The target, a MafI family immunity protein: MREALETGLDEQLSCLLRVGADIQAVRDVLVAYRDKGFCAEAVYKHLASLRPGASEELEDRILEAMDIASGFCSAGSRVWDVVQ

The starting antibody Fv: VH: EVQLLESGGGLVQPGGSLRLSCAASGFTFSNYNMSWVRQAPGKGLEWVSSIKYDGSEIYYADSVKGRFTISRDNSKNTLYLQMNSLRAEDTAVYYCARGYPNSPDPLGPLLVWGQGTTVTVSS VL: QAVLTQPASLSASPGASASLTCTLRSGLRVRSYYIYWYQQKPGSPPQYLLRYFSDRVKQQGSGVPSRFSGSKDASANAGILLISGLQSEDEADYYCMIVHDDANVFGGGTKLTVL

The two are predicted to dock like this:
Amino acid sequence: MREALETGLDEQLSCLLRVGADIQAVRDVLVAYRDKGFCAEAVYKHLASLRPGASEELEDRILEAMDIASGFCSAGSRVWDVVQ
Amino acid sequence: EVQLLESGGGLVQPGGSLRLSCAASGFTFSNYNMSWVRQAPGKGLEWVSSIKYDGSEIYYADSVKGRFTISRDNSKNTLYLQMNSLRAEDTAVYYCARGYPNSPDPLGPLLVWGQGTTVTVSS
Amino acid sequence: QAVLTQPASLSASPGASASLTCTLRSGLRVRSYYIYWYQQKPGSPPQYLLRYFSDRVKQQGSGVPSRFSGSKDASANAGILLISGLQSEDEADYYCMIVHDDANVFGGGTKLTVL
């Protein structure tokens, strides 16, 4: 049972992940979470909550999004600023 | 320049105590999960302990639970390992290692390593 | 039974490829784990090389040459570090690591000799 962060964005995120949308589209939803004031850790944990029961393909997309949320990605892909 | 400098190693008798420090510089220490990893002479790597960037989550290897305490002081940019009830098998080089910034999971990648400090536990 | 098993040593010729295996204990499935790889040269601390989960989910360490890559062999229940175009400076100890049961768990390491 997943706790909602923001119903509209949560539904949009889930839909994009299930349909295999381009990672840029997923990233745009992460930007929307940030712009609404959600912190990286909250979005990361929300994404992690989607993993149980996911197919291998869906899990990979969830993990890619989690890497963007945590900043374990290229500098150009980061959504939350990670200062050195 | 990112730097991790371990100190506090030395020779100690079995049953004794030591406190290791890892001084961090060149980055925002309070954004990073931190770990201790040790390596006995001629042996492989053994993870010892990890602590979340805010100190809220702590994990220990079974071999050190109840004897070692990891802590951090974010105002001093320093990671600590208090080692009590030391045994001969604790003899090793102790490395501090830095995780990935803002990671909510204190376990996982160990991206930057210090040079290590040597602990010898011998009668 | 060790959580991760690596061969103690491996030799390969300059210019060839080396395939270093990291086998998970029976009952663990390699598909479920990030496999982290580290290189350690004599007298030096370890250095992070890369992380591999799947072809879609993998990350190279900063400054690590592309001739280092990760993969998995599901039939062998193993993570794989491939080093192509071997150079003399690749001679080192190599460790794999996973997160298992609230611990970082290292393999025993493989000494790679380039001769």
């Amino acid at each position: 049972m997943r706790e909602a962060l923001e119903t509209g964005l949560d539904e949009q995120l889930s839909c994009l992940l299930r349909v295999g949308a381009d990672i840029q589209a997923v990233r745009d939803v992460l930007v929307a979470y940030r712009d609404k004031g959600f912190c990286a850790e909250a979005v990361y944990k929300h994404l992690a909550s989607l993993r149980p029961g996911a197919s291998e393909e869906l899990e990979d997309r969830i993990l890619e999004a989690m890497d963007i949320a945590s900043g374990f990605c290229s500098a150009g892909s980061r959504v939350w600023d990670v200062v050195q | 320049e990112v730097q991790l400098l371990e100190s506090g190693g030395g020779l100690v008798q079995p049953g004794g105590s030591l406190r290791l420090s890892c001084a961090a510089s060149g980055f925002t220490f309070s954004n990073y999960n931190m770990s201790w990893v040790r390596q006995a002479p001629g042996k492989g790597l053994e993870w010892v302990s990890s602590i979340k960037y805010d100190g809220s989550e702590i994990y220990y290897a079974d071999s050190v639970k109840g004897r070692f305490t990891i802590s951090r002081d974010n105002s001093k940019n320093t990671l600590y390992l208090q080692m009590n009830s030391l045994r001969a098998e604790d003899t090793a080089v102790y490395y501090c290692a830095r995780g990935y910034p803002n990671s909510p999971d204190p376990l996982g990648p160990l991206l930057v390593w210090g040079q290590g400090t040597t602990v010898t536990v011998s009668s | 039974q060790a959580v991760l098993t690596q061969p103690a040593s491996l030799s390969a010729s300059p210019g060839a490829s080396a395939s270093l295996t990291c086998t998970l204990r029976s009952g663990l499935r390699v598909r479920s784990y990030y496999i982290y790889w580290y290189q350690q040269k004599p007298g030096s601390p370890p250095q992070y090389l890369l992380r591999y989960f799947s072809d879609r989910v993998k990350q190279q360490g900063s400054g690590v040459p592309s001739r280092f890559s990760g993969s998995k062999d599901a039939s062998a229940n193993a993570g794989i570090l491939l080093i192509s175009g071997l150079q003399s400076e690749d001679e080192a100890d190599y460790y794999c690591m996973i997160v298992h049961d609230d611990a970082n768990v290292f393999g025993g390491g493989t000494k790679l000799t380039v001769l």

Residues are numbered sequentially along each chain, not by an antibody scheme. All the structures and binding effects described here come from computation, and none has been measured.

The site is a largely helical surface with adjoining loops. On one side, the target's acidic Glu56, Asp60, Glu64 and Asp67 form salt bridges with light-chain Arg31, Arg56 and Arg51, and its Leu63 lies among them against light-chain Phe53. The heavy-chain CDR3 loop reaches the target's Tyr44, Gly71, Phe72 and Val82. The other heavy-chain loops meet the target's Glu41 and the backbone of its tail, at Val83 and Gln84. Each variant is compared with the parent sequence, meaning the best design so far.

The first variant changes heavy-chain tyrosine 100 to asparagine, and predicted affinity stays about the same. The tyrosine rests against the target's Gly71 and Phe72 and hydrogen-bonds to the Gly71 backbone and Arg78. Asparagine keeps only the Phe72 contact, but heavy-chain Leu111 now meets that ring too, which may offset the loss. The substitution is not kept.

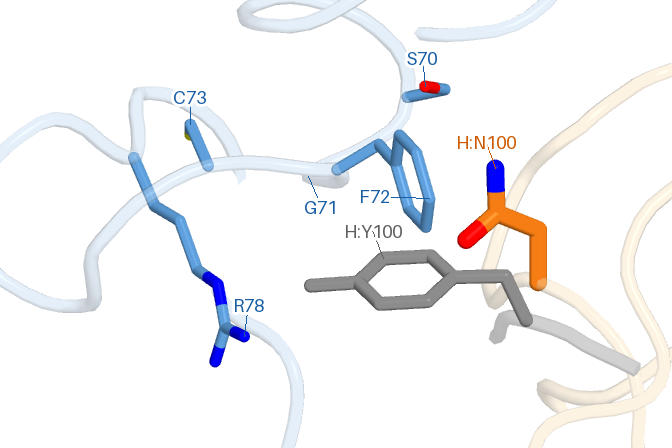
Heavy-chain tyrosine 100 to asparagine, with the old side chain in gray, the new one in orange, and target residues including Gly71, Phe72 and Arg78 in blue. These views use one predicted model apiece and draw its polar contacts as dashes; the description keeps to bonds found in a majority of the models.

Changing light-chain phenylalanine 53 to leucine is strongly disfavored by the calculation. In the parent sequence, this CDR2 ring lies against the target's Leu63. The variant cannot be placed reliably on the target, so there are no new contacts to read. Since leucine is also hydrophobic, the result suggests that size or shape matters here as well.

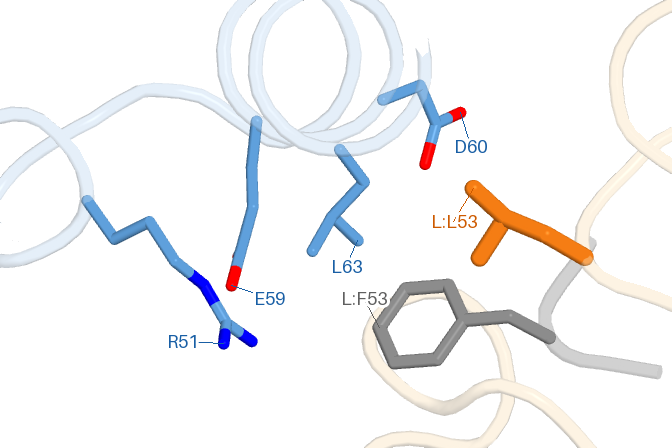
Light-chain phenylalanine 53 to leucine, beside the target's Glu59, Asp60 and Leu63.

A variant pairing heavy-chain tyrosine 32 to phenylalanine with light-chain arginine 51 to lysine comes out behind in the prediction. Lysine preserves the salt bridge to the target's Asp67 and the contact with its Phe72, while either ring at heavy-chain position 32 only grazes the target's tail. Elsewhere, heavy-chain Tyr100 loses its hold on the target's Gly71 and Arg78, and the heavy chain gains packing against the target's Ser70 and Val83. That rearrangement may be the cost, but it cannot be assigned to either substitution alone.

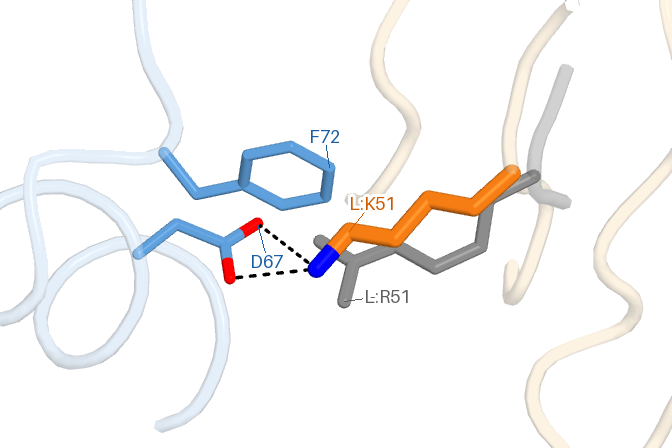
Light-chain arginine 51 to lysine, with the target's Asp67 and Phe72.

With heavy-chain proline 101 to alanine and light-chain phenylalanine 53 to isoleucine, predicted affinity falls sharply. Proline sits against the target's Val82, which the smaller alanine hardly reaches. Isoleucine still meets the target's Leu63, now joined by light-chain Tyr34, but light-chain Arg56 stops packing against the target's Glu64. Both substitutions remove nonpolar bulk from the interface, and either could be responsible.

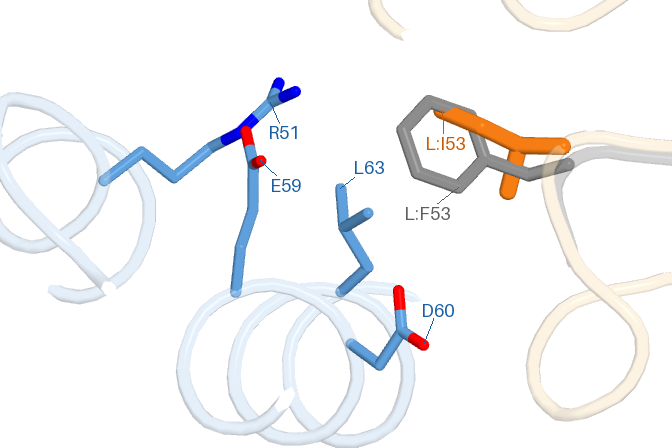
Light-chain phenylalanine 53 to isoleucine, near the target's Glu59, Asp60 and Leu63.

Taking light-chain arginine 51 to tryptophan leaves the prediction roughly level. The arginine, a framework residue, pairs with the target's Asp67 and leans on its Phe72. The tryptophan instead touches the target's Met1, because the antibody is modelled in a different pose. The tie therefore says little about whether tryptophan suits the original site, and the parent sequence stays.

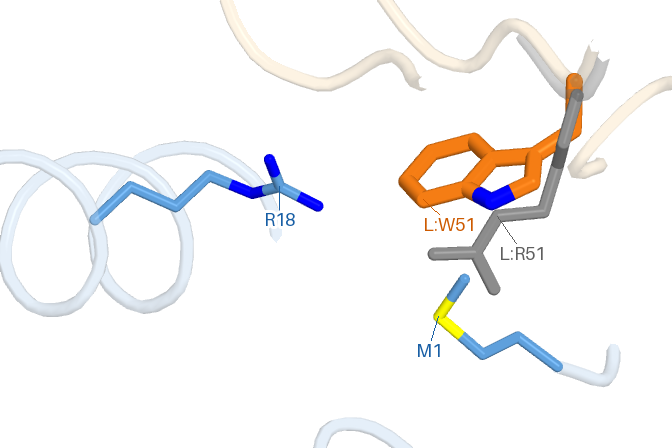
Light-chain arginine 51 to tryptophan, with the old binder laid onto the new pose near the target's Met1 and Arg18.

When the substitution is heavy-chain proline 101 to valine, the modelled interface improves. Valine keeps the contact with the target's Val82, and light-chain Tyr34 gains one with the target's Leu63. A branched hydrophobic side chain may fit this spot better, or removing proline's backbone constraint may let the loop settle. Heavy-chain Val101 becomes part of the parent sequence.

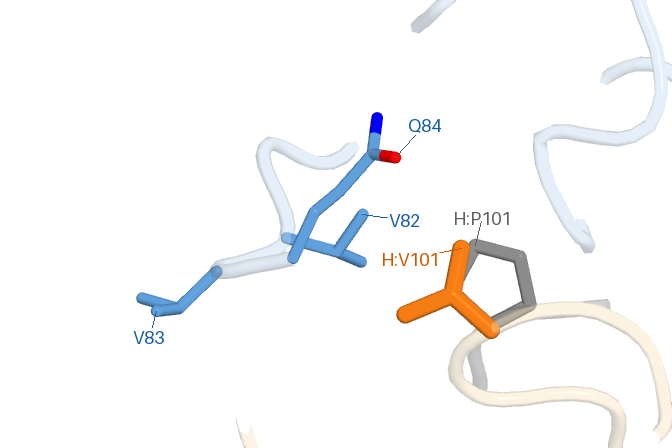
Heavy-chain proline 101 to valine, beside the target's Val82, Val83 and Gln84.

Combining heavy-chain tyrosine 53 to leucine with heavy-chain glutamate 57 to tryptophan is expected to hurt considerably. The tyrosine hydrogen-bonds to the target's Glu41, while the glutamate puts a like charge near that same residue. Neither replacement makes a lasting contact, and heavy-chain Thr28 also loses its bond to the backbone of the target's Gln84. Any relief from repulsion seems to be outweighed, though the two effects are not separated.

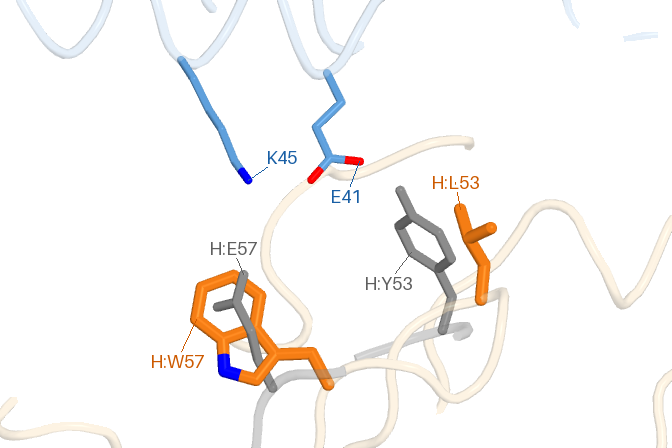
Heavy-chain tyrosine 53 to leucine and glutamate 57 to tryptophan, with the target's Glu41 and Lys45.

Changing light-chain arginine 56 to histidine makes predicted affinity fall. Arginine lies along the target's Asp60 and Glu64 and forms a salt bridge with the latter. Histidine, shorter and mostly uncharged, only brushes them. The long cation appears worth having despite the target's nearby Arg61, and a new salt bridge from light-chain Arg31 to the target's Glu59 does not make up the difference.

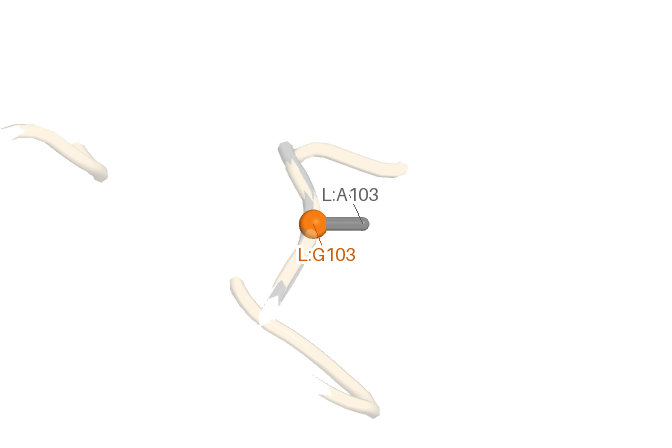
Light-chain alanine 103 to glycine, with no target residue close enough to be drawn.



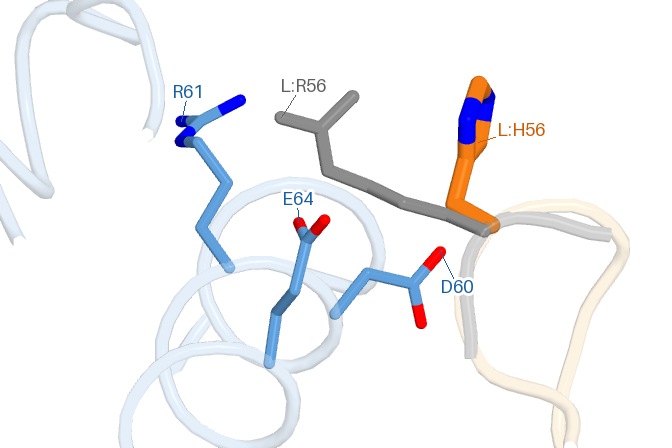
Light-chain arginine 56 to histidine, with the target's Asp60, Arg61 and Glu64.

Just before that histidine variant in the order of testing comes light-chain alanine 103 to glycine, which leaves predicted affinity essentially unchanged. Neither residue at this CDR3 position stays in touch with the target, so the missing methyl group probably has little to affect. Neither variant is carried forward.

A charge reversal, heavy-chain glutamate 57 to arginine, is disfavored by the calculation. It removes the negative charge near the target's Glu41, but arginine finds no stable partner. Heavy-chain Asn31 also loses its hydrogen bond to the backbone of the target's Val83. The target's Lys45 is close by, so this patch may be no more welcoming to a positive charge than to a negative one.

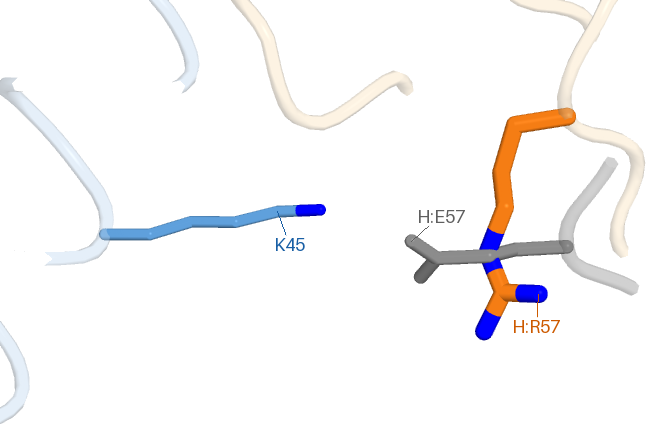
Heavy-chain glutamate 57 to arginine, near the target's Lys45.

The variant carrying heavy-chain tyrosine 100 to methionine comes out behind in the prediction. Methionine still touches the target's Phe72 but gives up the packing and backbone hydrogen bond at its Gly71. A flexible chain may cover this loop less well than a flat ring. However, asparagine loses the same contacts at no clear cost in the starting sequence, so they are not a full explanation.

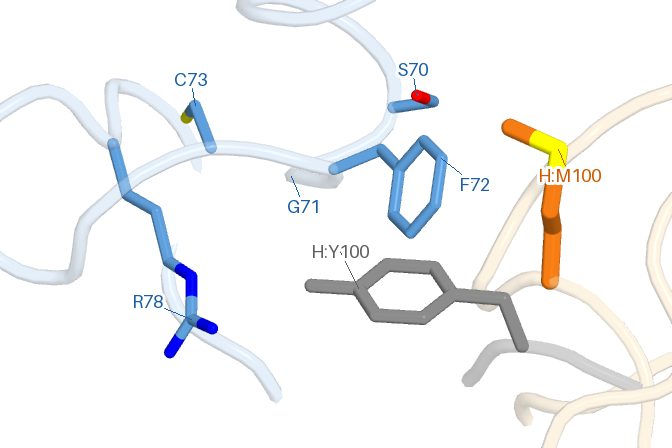
Heavy-chain tyrosine 100 to methionine, beside the target's Gly71, Phe72 and Arg78.

Together, heavy-chain tyrosine 100 to phenylalanine and heavy-chain proline 109 to isoleucine are expected to help. Phenylalanine keeps a ring against the target's Gly71 and Phe72 without the hydrogen bond, and isoleucine takes over proline's contact with that Phe72. Nonpolar packing plausibly matters more here than the hydroxyl does, although neither substitution can be credited alone. Both enter the parent sequence.

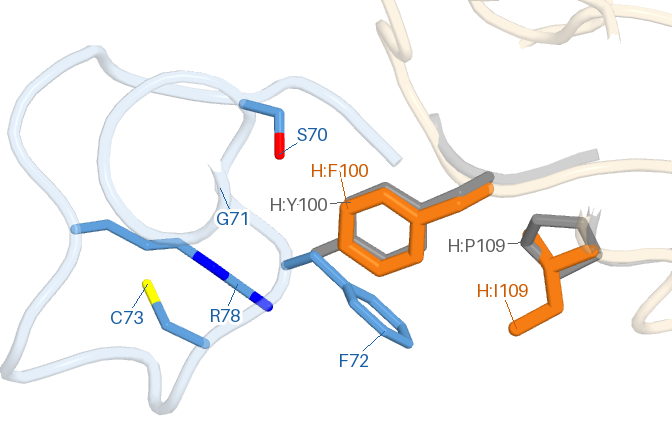
Heavy-chain tyrosine 100 to phenylalanine and proline 109 to isoleucine, around the target's Gly71 and Phe72.

With heavy-chain aspartate 105 to leucine and light-chain arginine 56 to phenylalanine, the modelled interface deteriorates badly. In the parent sequence, the aspartate only skims the target's Tyr44, while the arginine pairs with its Glu64. No dependable arrangement emerges for the variant. Losing the salt bridge would fit the histidine result, but the leucine may contribute too.

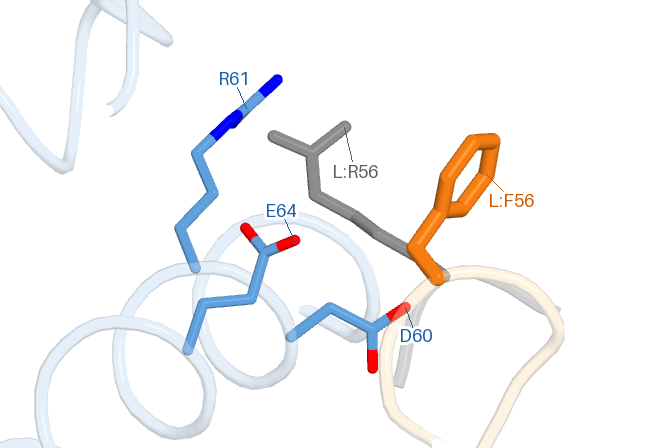
Light-chain arginine 56 to phenylalanine, laid onto the earlier design's pose beside the target's Asp60, Arg61 and Glu64.

Light-chain arginine 51 to proline, made alongside light-chain phenylalanine 53 to tyrosine, comes out far behind in the prediction. The original residues contact the target's Asp67, Phe72, Glu59 and Leu63, and the variant's placement is too uncertain to interpret. Proline cannot form a salt bridge and may distort the framework strand, while tyrosine adds a hydroxyl that may be hard to accommodate.

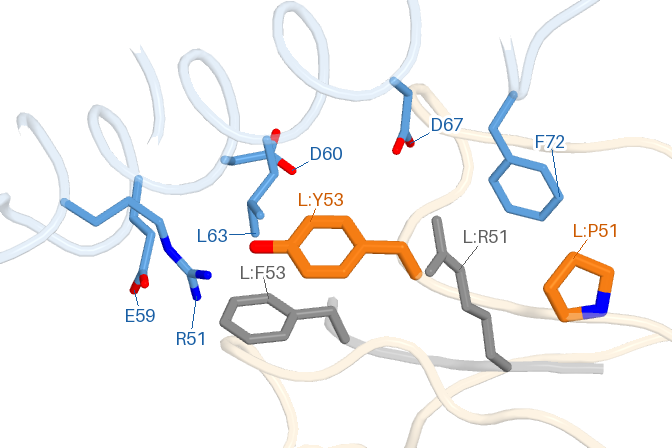
Light-chain arginine 51 to proline and phenylalanine 53 to tyrosine, with the target's Glu59, Leu63, Asp67 and Phe72.

For heavy-chain asparagine 102 to arginine plus light-chain arginine 31 to aspartate, predicted affinity falls steeply. The asparagine makes only glancing contact with the target's Asp81 and Val82, whereas light-chain Arg31 forms salt bridges with the target's Glu56 and Asp60. An aspartate facing those acids would probably be repelled. With two substitutions and no trustworthy model of the complex, that remains an inference.

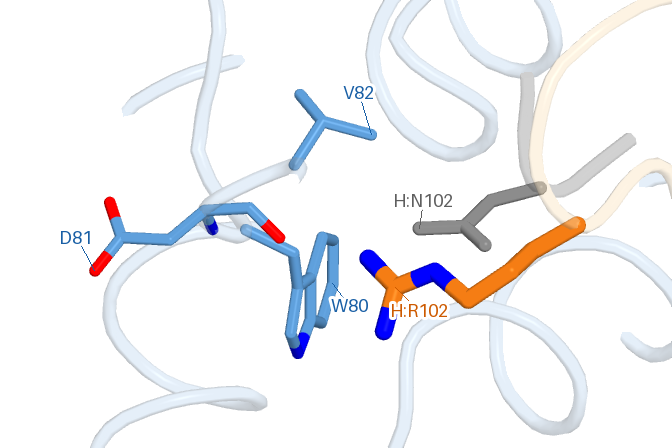
Heavy-chain asparagine 102 to arginine, laid onto the earlier design's pose near the target's Trp80, Asp81 and Val82.

Pairing heavy-chain proline 104 to leucine with light-chain arginine 51 to lysine is heavily disfavored by the calculation. The proline nestles against the target's Glu41 and Tyr44, and its rigidity may help shape the loop. This variant also lacks a well-defined position on the target. Lysine appears in an earlier losing pair, so the leucine cannot be blamed alone.

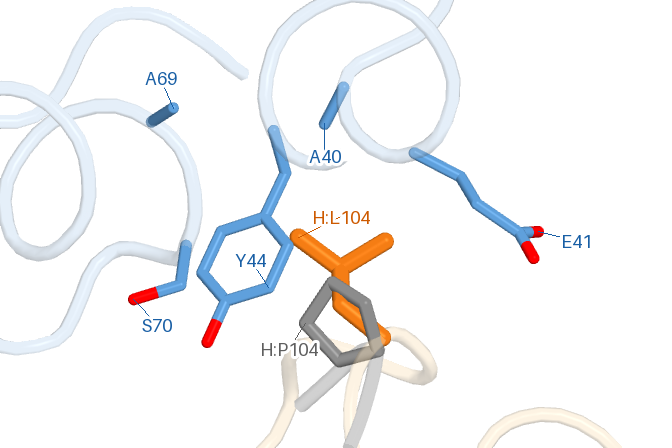
Heavy-chain proline 104 to leucine, beside the target's Glu41, Tyr44 and Ser70.

On changing heavy-chain serine 103 to phenylalanine, predicted affinity rises. Serine has no consistent contact, while the new ring reaches the target's Tyr44, Ser70 and Phe72. Heavy-chain Leu111 also settles against that Phe72. The ring appears to fill unused space between the target's aromatic side chains, and the substitution is kept.

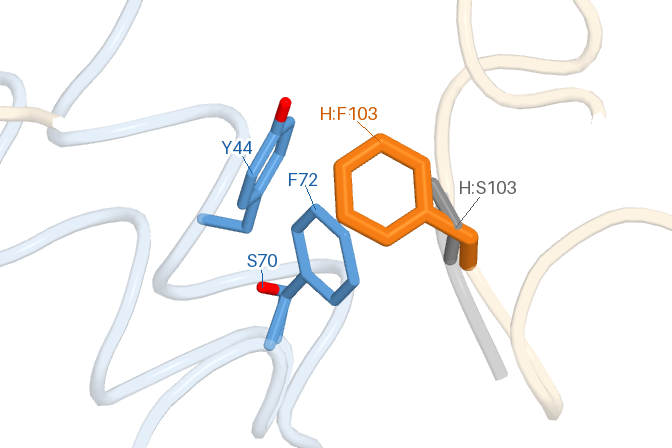
Heavy-chain serine 103 to phenylalanine, with the target's Tyr44, Ser70 and Phe72.

The best design overall carries heavy-chain Phe100, Val101, Phe103 and Ile109, all in CDR3, with the light chain unchanged. It comes out far ahead of the starting antibody in the prediction, and its interface is modelled with confidence.

Its sequence: VH: EVQLLESGGGLVQPGGSLRLSCAASGFTFSNYNMSWVRQAPGKGLEWVSSIKYDGSEIYYADSVKGRFTISRDNSKNTLYLQMNSLRAEDTAVYYCARGFVNFPDPLGILLVWGQGTTVTVSS VL: QAVLTQPASLSASPGASASLTCTLRSGLRVRSYYIYWYQQKPGSPPQYLLRYFSDRVKQQGSGVPSRFSGSKDASANAGILLISGLQSEDEADYYCMIVHDDANVFGGGTKLTVL

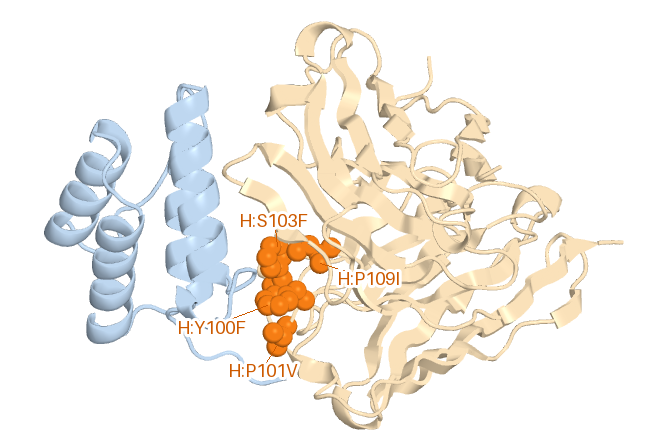
The final complex, with the target in pale blue, the binder in pale orange, and side chains that differ from the start as orange spheres.

Against this target, the predictions favor a hydrophobic heavy-chain CDR3 flanked by charged and polar contacts. The clearest support is for an aromatic ring at heavy-chain position 103, reaching the target's Tyr44 and Phe72, and a valine at heavy-chain position 101, against its Val82. Heavy-chain Phe100 and Ile109 are favored as a pair around the target's Phe72. Heavy-chain Pro104 and the hydrogen bond from heavy-chain Tyr53 to the target's Glu41 look worth keeping, though that evidence comes from paired substitutions.

In the light chain, the predictions favor retaining phenylalanine at position 53 against the target's Leu63, and long, positive side chains facing the acidic surface. That case is most direct for light-chain Arg56 and less certain for light-chain Arg31 and Arg51. They argue against shrinking the light-chain Phe53 ring, giving up those salt bridges in this pose, placing methionine at heavy-chain position 100, or reversing the charge of heavy-chain Glu57 merely because it sits near another acid.